Antibody Fv design against Alteromonas nitrogen regulatory protein P-II

The target was nitrogen regulatory protein P-II from Alteromonas: MDKSQLLTLFIDKEMEADVVDCLIQFDGVSGFTVSTCFGFSRESVHLNKAEQVAGGRHMLKVEVIHSSEHAQGMLQSLKALNGRNAIRYTITPVFDEGHIVQKTL

The starting Fv, numbered sequentially along each chain, was: VH: QVQLVQSGAEVKKPGASVKVSCKAFGYTFIKYIIHWVRQAPGQGLEWVGWISPFFGRAKYAQKFQGRVTMTRDTSISTAYMELSRLRSDDTAVYYCARRPPGTILAESGVWGQGTMVTVSS VL: DIQMTQSPSSVSASVGDRVTIACRASQDVDDFLNWYQQRPGKAPQLLIYAASTLQSGVPSRFSGSGSGTDFTLTINSLQPEDFATYYCQQGLGATATFGGGTKLEIK

Folding the sequences together gives this model.
Amino acid sequence: MDKSQLLTLFIDKEMEADVVDCLIQFDGVSGFTVSTCFGFSRESVHLNKAEQVAGGRHMLKVEVIHSSEHAQGMLQSLKALNGRNAIRYTITPVFDEGHIVQKTL
Amino acid sequence: QVQLVQSGAEVKKPGASVKVSCKAFGYTFIKYIIHWVRQAPGQGLEWVGWISPFFGRAKYAQKFQGRVTMTRDTSISTAYMELSRLRSDDTAVYYCARRPPGTILAESGVWGQGTMVTVSS
Amino acid sequence: DIQMTQSPSSVSASVGDRVTIACRASQDVDDFLNWYQQRPGKAPQLLIYAASTLQSGVPSRFSGSGSGTDFTLTINSLQPEDFATYYCQQGLGATATFGGGTKLEIK
Repeated sequence: MDKSQLLTLFIDKEMEADVVDCLIQFDGVSGFTVSTCFGFSRESVHLNKAEQVAGGRHMLKVEVIHSSEHAQGMLQSLKALNGRNAIRYTITPVFDEGHIVQKTL
Repeated sequence: QVQLVQSGAEVKKPGASVKVSCKAFGYTFIKYIIHWVRQAPGQGLEWVGWISPFFGRAKYAQKFQGRVTMTRDTSISTAYMELSRLRSDDTAVYYCARRPPGTILAESGVWGQGTMVTVSS
Repeated sequence: DIQMTQSPSSVSASVGDRVTIACRASQDVDDFLNWYQQRPGKAPQLLIYAASTLQSGVPSRFSGSGSGTDFTLTINSLQPEDFATYYCQQGLGATATFGGGTKLEIK
């Protein structure tokens, strides 16, 4: 039996459409959320001039609750994409997930 | 069952345009990129481009830039490829296929039956 | 532009033989390399993806190996249904290209 997990990605904004196209293909994905964030890193990254002035990067955080059987496929599909910077990711266990269904309000 | 059904064979004169359709059945159309691949008689496979049905955005092989347009109508789960300024060397079977190249997917690849396009004077 | 070169362009072999088909990419494609089988009059079918992973339902006599620029499809103990044309295809980035194909014919 497959278990639910959370894949978290940090991507440059220009990658959004390509990443969404990769992720929507997987049936075990219950949905995903995209949010804006600002990231700081001591590692070598390719910063544009505005980012060099700001000292960080405007990025998107993508969160994907998925069945564990799809994790390898998602990572492989994302690996095929081109981008200015590598995609940082984490996979964390999900203790419980679902939809709270509300009756007529 | 998952199926791609293409429009019928076409005969065109040089300089004309052709628009081939690819209707999807048995799955959620917007979830999968559609590739277009052609094969001239007795020759190998040649990638033409792909379309993202979700965004309606497309990418074309450099050889076809400026002559090909890929579109879709999500209300009828149909992708289209239009090739303009046809030449005799555009004579080929044109396939649509679900499954982006290089992507690991749980489902097996699905190809349409092919559409023969003949360009002759 | 990534170019894919297949060799040989054709192979004659007998049932039970072992056949090896080579594919070379003009630049590093990591393991983003697929293999397809096409029987006469039919659409192509995926055999192997990610260089070495068999598609569901593909017999174990098919195997793929390689990474980077040099890739190999091997068919152990050929069967009558294996006489077809085989294509490699790279899937790195937003584009795709196919090799020229290898026609496998019965001897």

Every structure and binding outcome described here was predicted by computation, and none was measured.

Round 1 tried heavy F55L+I104H. F55, in CDR-H2, lay against target A17, V20 and D21, and I104, in CDR-H3, against target Q76. Following these swaps, the Fv was expected to bind more tightly, and it replaced the starting design as the reference, the basis for subsequent swaps and comparisons. Both new residues kept the old partners, while heavy R57 gained a hydrogen bond to the target A17 backbone and heavy R99 met target Q25. The smaller leucine may have let its loop settle against the helix, though neither swap was tested alone.

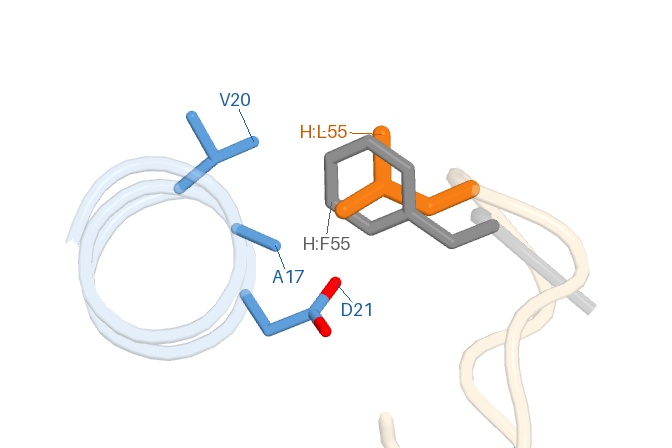
Heavy F55L beside target A17, V20 and D21, with the old side chain gray, the new one orange and target residues blue. Only one of the repeated predictions is pictured each time, with dashes for its possible hydrogen bonds; the text counts only contacts that most of the models share.

Round 2 paired heavy F54Y with light G93M. F54 touched target V20, and G93, in CDR-L3, made a backbone-to-backbone hydrogen bond with target A80. Applied to the reference, the pair was predicted to be neutral and was not kept. Y54 reached target I24 as well as V20, M93 preserved the bond, and heavy R99 lost target Q25. A main-chain bond can plausibly survive very different side chains.

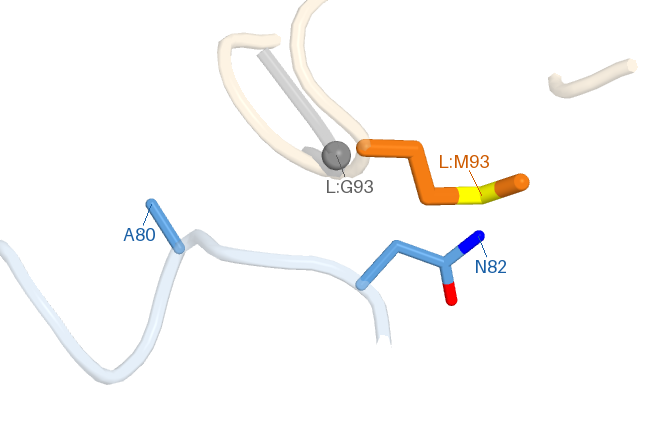
Light G93M with target A80 and N82.

Round 3 combined heavy R57Y with light D30Y. R57 lay along target A17 and D18, bonded to the A17 backbone and formed salt bridges with D18 and D21. Light D30 bridged to target K79. Following the swaps, the modelled complex showed severely impaired binding, and both were dropped. The variant could not be placed reliably, probably because neutral tyrosines removed charge pairing on two target helices at once.

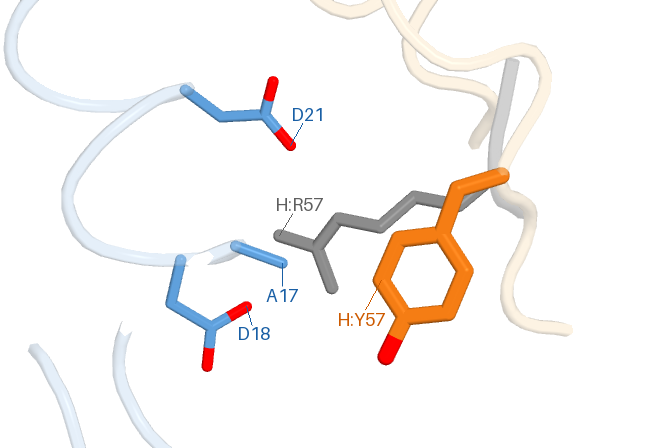
Heavy R57Y, overlaid on the reference pose, with target A17, D18 and D21.

Round 4 tried light D30H+L92G. D30 paired with target K79, whereas L92 only grazed target A80 and N82. By prediction, this variant bound less strongly, so the reference stood. H30 found no stable partner, and G92 just brushed target A80. The lost salt bridge was the likeliest cause, although glycine may also have loosened CDR-L3.

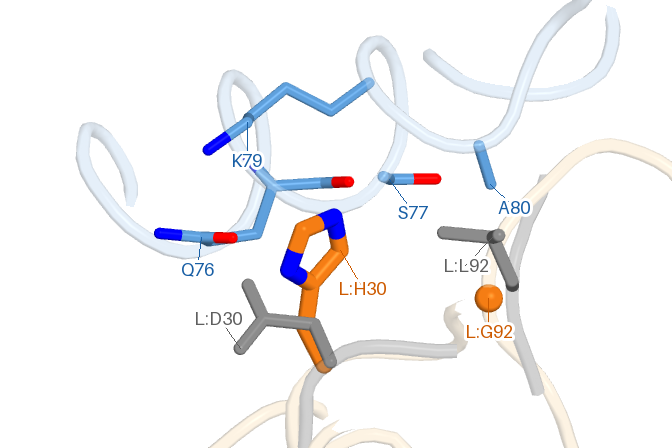
Light D30H+L92G with target Q76, S77, K79 and A80, the reference overlaid on the variant's pose.

Round 5 made the single swap light F32V, at a CDR-L1 ring resting on target K79 and A80. Once it was introduced, the predicted interaction weakened sharply, and F32 was retained. No dependable binding arrangement emerged. Valine is hydrophobic too, but was presumably too short to cover that stretch of helix.

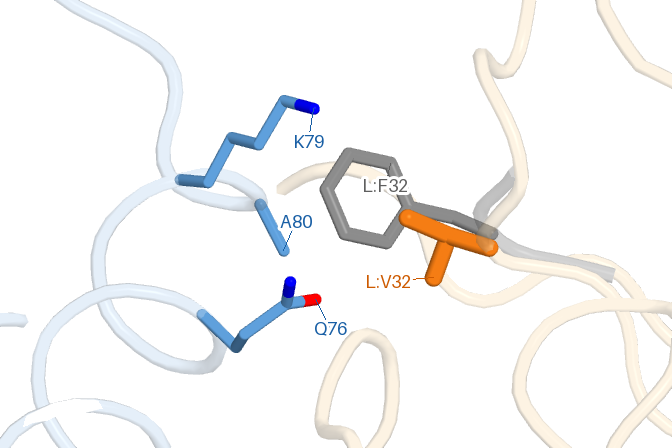
Light F32V, overlaid on the reference pose, with target Q76, K79 and A80.

Round 6 tried heavy S52D+F54N+R99S. S52 hydrogen-bonded to target D21, F54 touched target V20, and R99 touched target Q25. Following these swaps, the Fv was expected to bind far less tightly, and they were discarded. Its position on the target was uncertain. An aspartate facing target D21 probably caused repulsion, but lost packing at the other two sites could also have contributed.

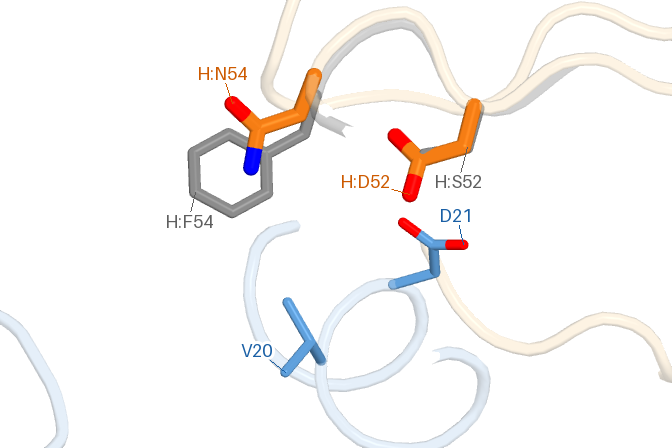
Heavy S52D+F54N, overlaid on the reference pose, with target V20 and D21.

Round 7 tried light A94M, where the CDR-L3 alanine had only marginal contact with target A80. Applied to the reference, the swap was predicted to benefit binding and was carried forward. M94 packed against target D18 and L81. Its long, flexible side chain apparently filled space between them that a methyl group could not reach.

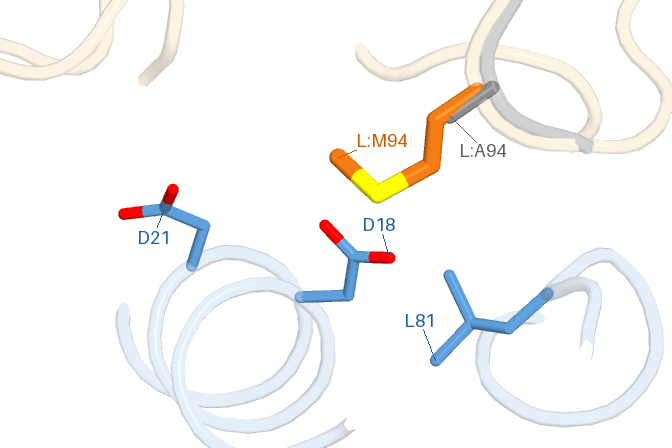
Light A94M with target D18, D21 and L81.

Round 8 tried heavy K31R in CDR-H1. The lysine touched target Q25, hydrogen-bonded to the F26 backbone and formed a salt bridge with D27. Following the swap, the computed complex showed essentially unchanged binding, and the reference stayed. R31 lay against target I24 and bonded to the backbones of I24 and F26, but lacked the salt bridge and the Q25 contact. Gains and losses seemed to cancel.

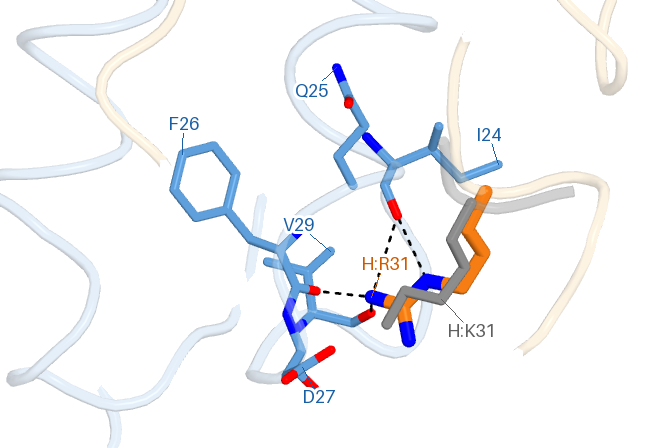
Heavy K31R with target I24, Q25, F26 and D27.

Round 9 combined heavy K31R+I33L with light D31N. K31 engaged target Q25, F26 and D27, I33 skimmed target D21 and Q25, and light D31 had no consistent partner. This variant was predicted to bind more strongly and became the reference. R31 touched target I24 while holding both the F26 backbone bond and the D27 bridge. L33 settled against target D21, N31 brushed target Q76, and heavy H104 lost its packing there. Since K31R alone had been neutral, the gain probably needed leucine's different branching, the removal of a light-chain charge, or the combination.

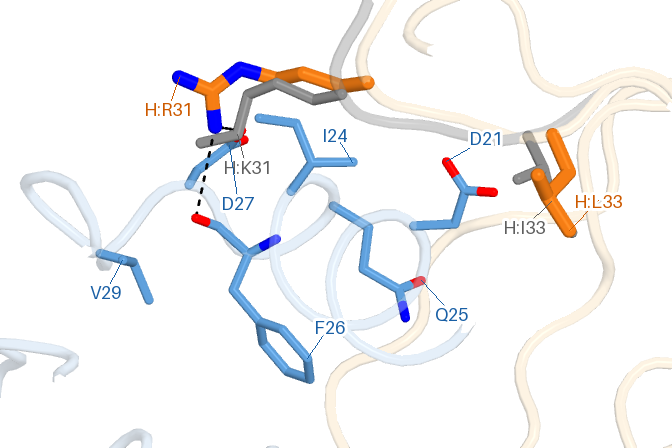
Heavy K31R+I33L with target D21, I24, Q25, F26 and D27.

Round 10 combined heavy R99F+H104G with light G93H. R99 now hydrogen-bonded to target Q25, H104 grazed target G73, and G93 held the backbone bond to target A80. Once the swaps were introduced, the modelled interaction strengthened, and all three entered the reference. H93 kept that bond and added packing against target N82. F99 made no lasting target contact, and G104 still grazed target G73. Heavy P101 moved against target Q25, while heavy R31 lost its bond to target F26. The histidine's reach or a reshaped CDR-H3 could have explained the gain.

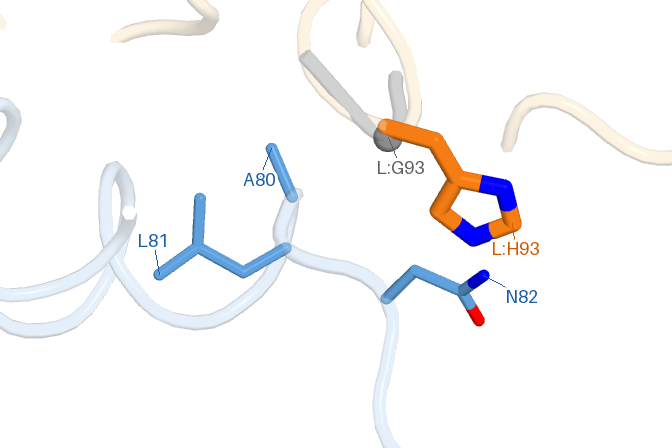
Light G93H with target A80, L81 and N82.

Round 11 combined heavy R31Y+F54Y with light H93D. R31 touched target I24 and bridged to D27, F54 covered target V20 and I24, and H93 engaged target A80 and N82. Following the swaps, the Fv was expected to bind much less tightly and was set aside. It had no trustworthy placement. F54Y had been tolerated in round 2, so suspicion fell on the lost positive charge at heavy 31 or the new acid at light 93.

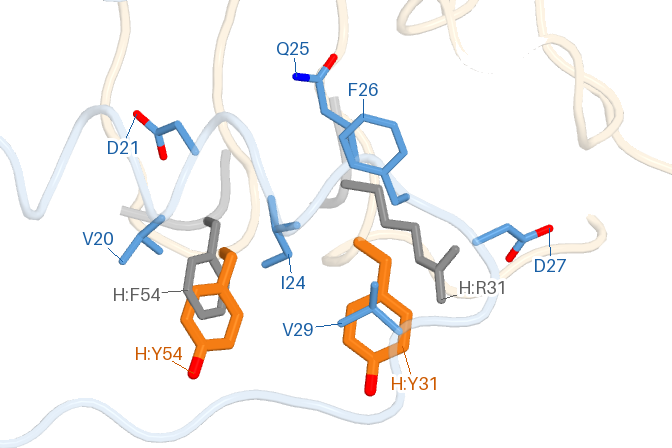
Heavy R31Y+F54Y with target V20, I24, Q25 and D27.

Round 12 tried heavy Y32W+S52T. Y32 rested on target Q25, and S52 hydrogen-bonded to target D21. Applied to the reference, the pair was predicted to be highly detrimental and was rejected. W32 scarcely reached target Q25. T52 kept the bond and pressed against target D21, but heavy L33 lost its contact there, and heavy R31 gained a bond to the target I24 backbone. Both swaps were chemically conservative, suggesting that at least one site had little room for extra bulk.

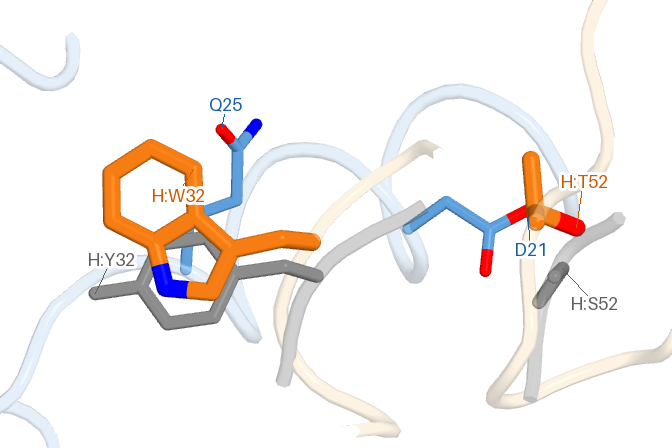
Heavy Y32W+S52T with target D21 and Q25.

Round 13 tried heavy R31S+L33R+G104S. R31 held target I24 and D27, L33 lay against target D21, and G104 skimmed target G73. Following the swaps, the modelled complex showed greatly impaired binding, and none was kept. S31 only brushed target I24 and Q25, S104 had no steady partner, and R33 formed a salt bridge with target D21. Another bridge to an acid already paired with heavy R57 apparently could not replace the hold on target D27.

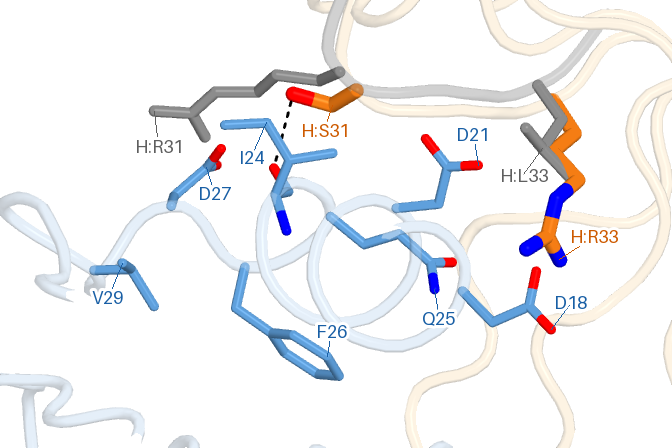
Heavy R31S+L33R with target D21, I24, Q25 and D27.

Round 14 combined heavy G104P+L105T with light H93G. G104 grazed target G73, L105 covered target Q25 and F26, and H93 engaged target A80 and N82. By prediction, the variant bound about as strongly, leaving the reference in place. P104 and T105 made no sustained contact, G93 kept only the backbone bond, and heavy R31 slipped off target I24. The contacts did not explain why these losses cost so little, and the result cautioned against crediting H93 alone for round 10.

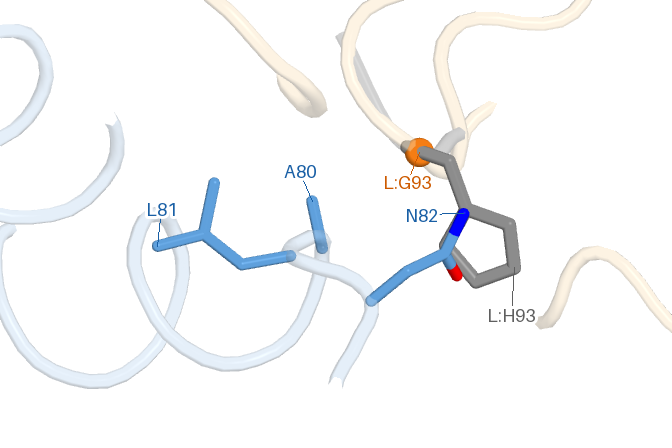
Light H93G with target A80, L81 and N82.

Round 15 tried heavy P101Q, at a CDR-H3 proline lying against target Q25. Once it was introduced, the predicted interaction persisted largely unaltered, and proline stayed. Q101 hydrogen-bonded to target Q25 and made a backbone hydrogen bond with target S77. Those bonds may only have repaid the cost of ordering a flexible polar residue and stripping away its water.

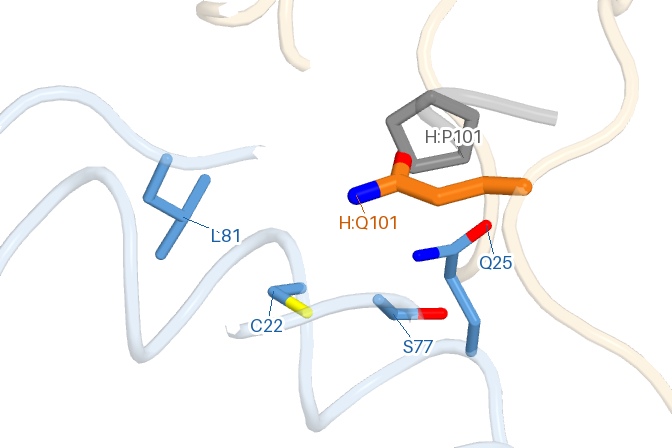
Heavy P101Q with target C22, Q25, S77 and L81, the reference overlaid on the variant's pose.

Round 16 paired heavy L33Y with light N31Q. L33 sat against target D21, and N31 lightly touched target Q76. Following the swaps, the Fv was expected to bind far less tightly, and both were dropped. Y33 still met target D21, while Q31 had no stable contact. Elsewhere, heavy Y32 lost target Q25, heavy L55 lost target V20 and light M94 lost target D18. Such scattered losses suggested that the larger ring wedged the Fv away from the helix.

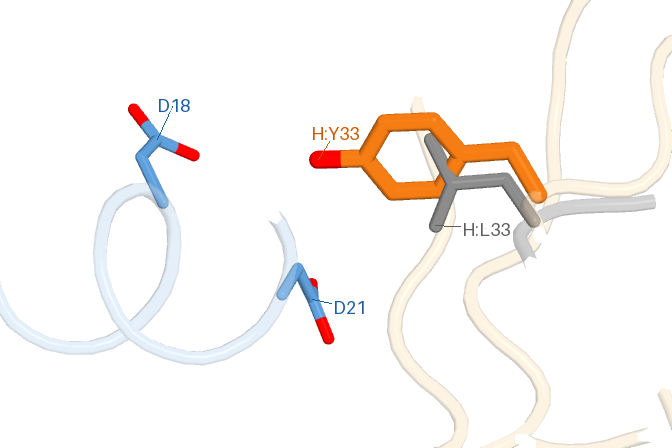
Heavy L33Y with target D18 and D21.

Round 17 tried heavy R31L+L55I+G104R. R31 held target I24 and D27, L55 covered target A17, V20 and D21, and G104 skimmed target G73. Applied to the reference, the set was predicted to harm binding severely and was not adopted. No reliable complex was obtained. Leucine could not pair with target D27, echoing rounds 11 and 13, although isoleucine's branching or arginine's bulk may have added to the damage.

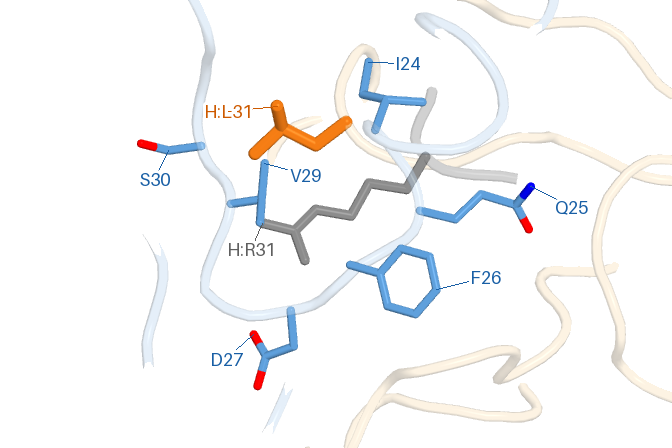
Heavy R31L with target I24, Q25, F26 and D27.

Round 18 tried heavy S52Y, replacing the serine that hydrogen-bonded to target D21. Following the swap, the computed complex showed drastically impaired binding, and serine was retained. The Fv had no well-defined position on the target. Tyrosine also carries a hydroxyl, but its ring probably could not fit so close to the helix.

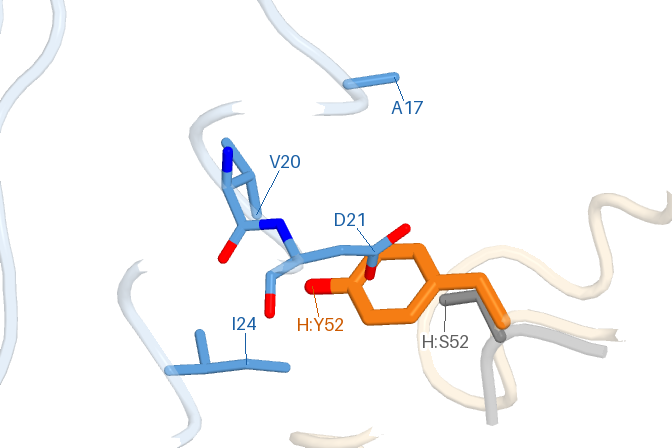
Heavy S52Y, overlaid on the reference pose, with target A17, V20, D21 and I24.

The best design overall was the reference from round 10, carrying heavy K31R+I33L+F55L+R99F+I104G and light D31N+G93H+A94M. It was predicted to bind far better than the start, with moderate confidence in the modelled interface.

Its sequence was: VH: QVQLVQSGAEVKKPGASVKVSCKAFGYTFIRYLIHWVRQAPGQGLEWVGWISPFLGRAKYAQKFQGRVTMTRDTSISTAYMELSRLRSDDTAVYYCARFPPGTGLAESGVWGQGTMVTVSS VL: DIQMTQSPSSVSASVGDRVTIACRASQDVDNFLNWYQQRPGKAPQLLIYAASTLQSGVPSRFSGSGSGTDFTLTINSLQPEDFATYYCQQGLHMTATFGGGTKLEIK

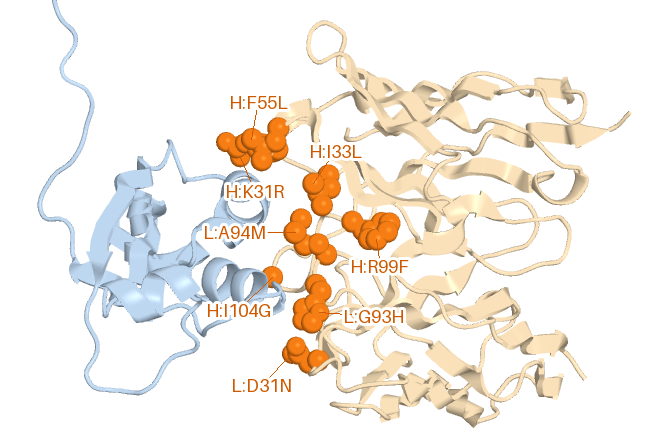
The final complex, with the target pale blue, the Fv pale orange and side chains that differ from the start as orange spheres.

The predictions favored a binder that matched the target's charges: arginine at heavy 57 for target D18 and D21, a long positive side chain at heavy 31 for target D27, and an acid at light 30 for target K79. Every variant that removed one of these charges fared worse, though always alongside other swaps. Along the target helix from A17 to Q25, they favored a close fit from the heavy chain, with a small hydrogen-bonding serine at 52, leucines at 33 and 55, tyrosine at 32 and an aromatic ring at 54. On the light chain, single swaps supported a ring at 32 over target K79 and A80, and a long hydrophobic methionine at 94 reaching target D18 and L81.

Heavy 101, 104 and 105 appeared more forgiving, as did light 93 with uncharged residues that kept the backbone bond to target A80. The predictions argued against removing the paired charges, shrinking light F32, or crowding target D21 with bulkier residues at heavy 33 or 52 or an acid at heavy 52.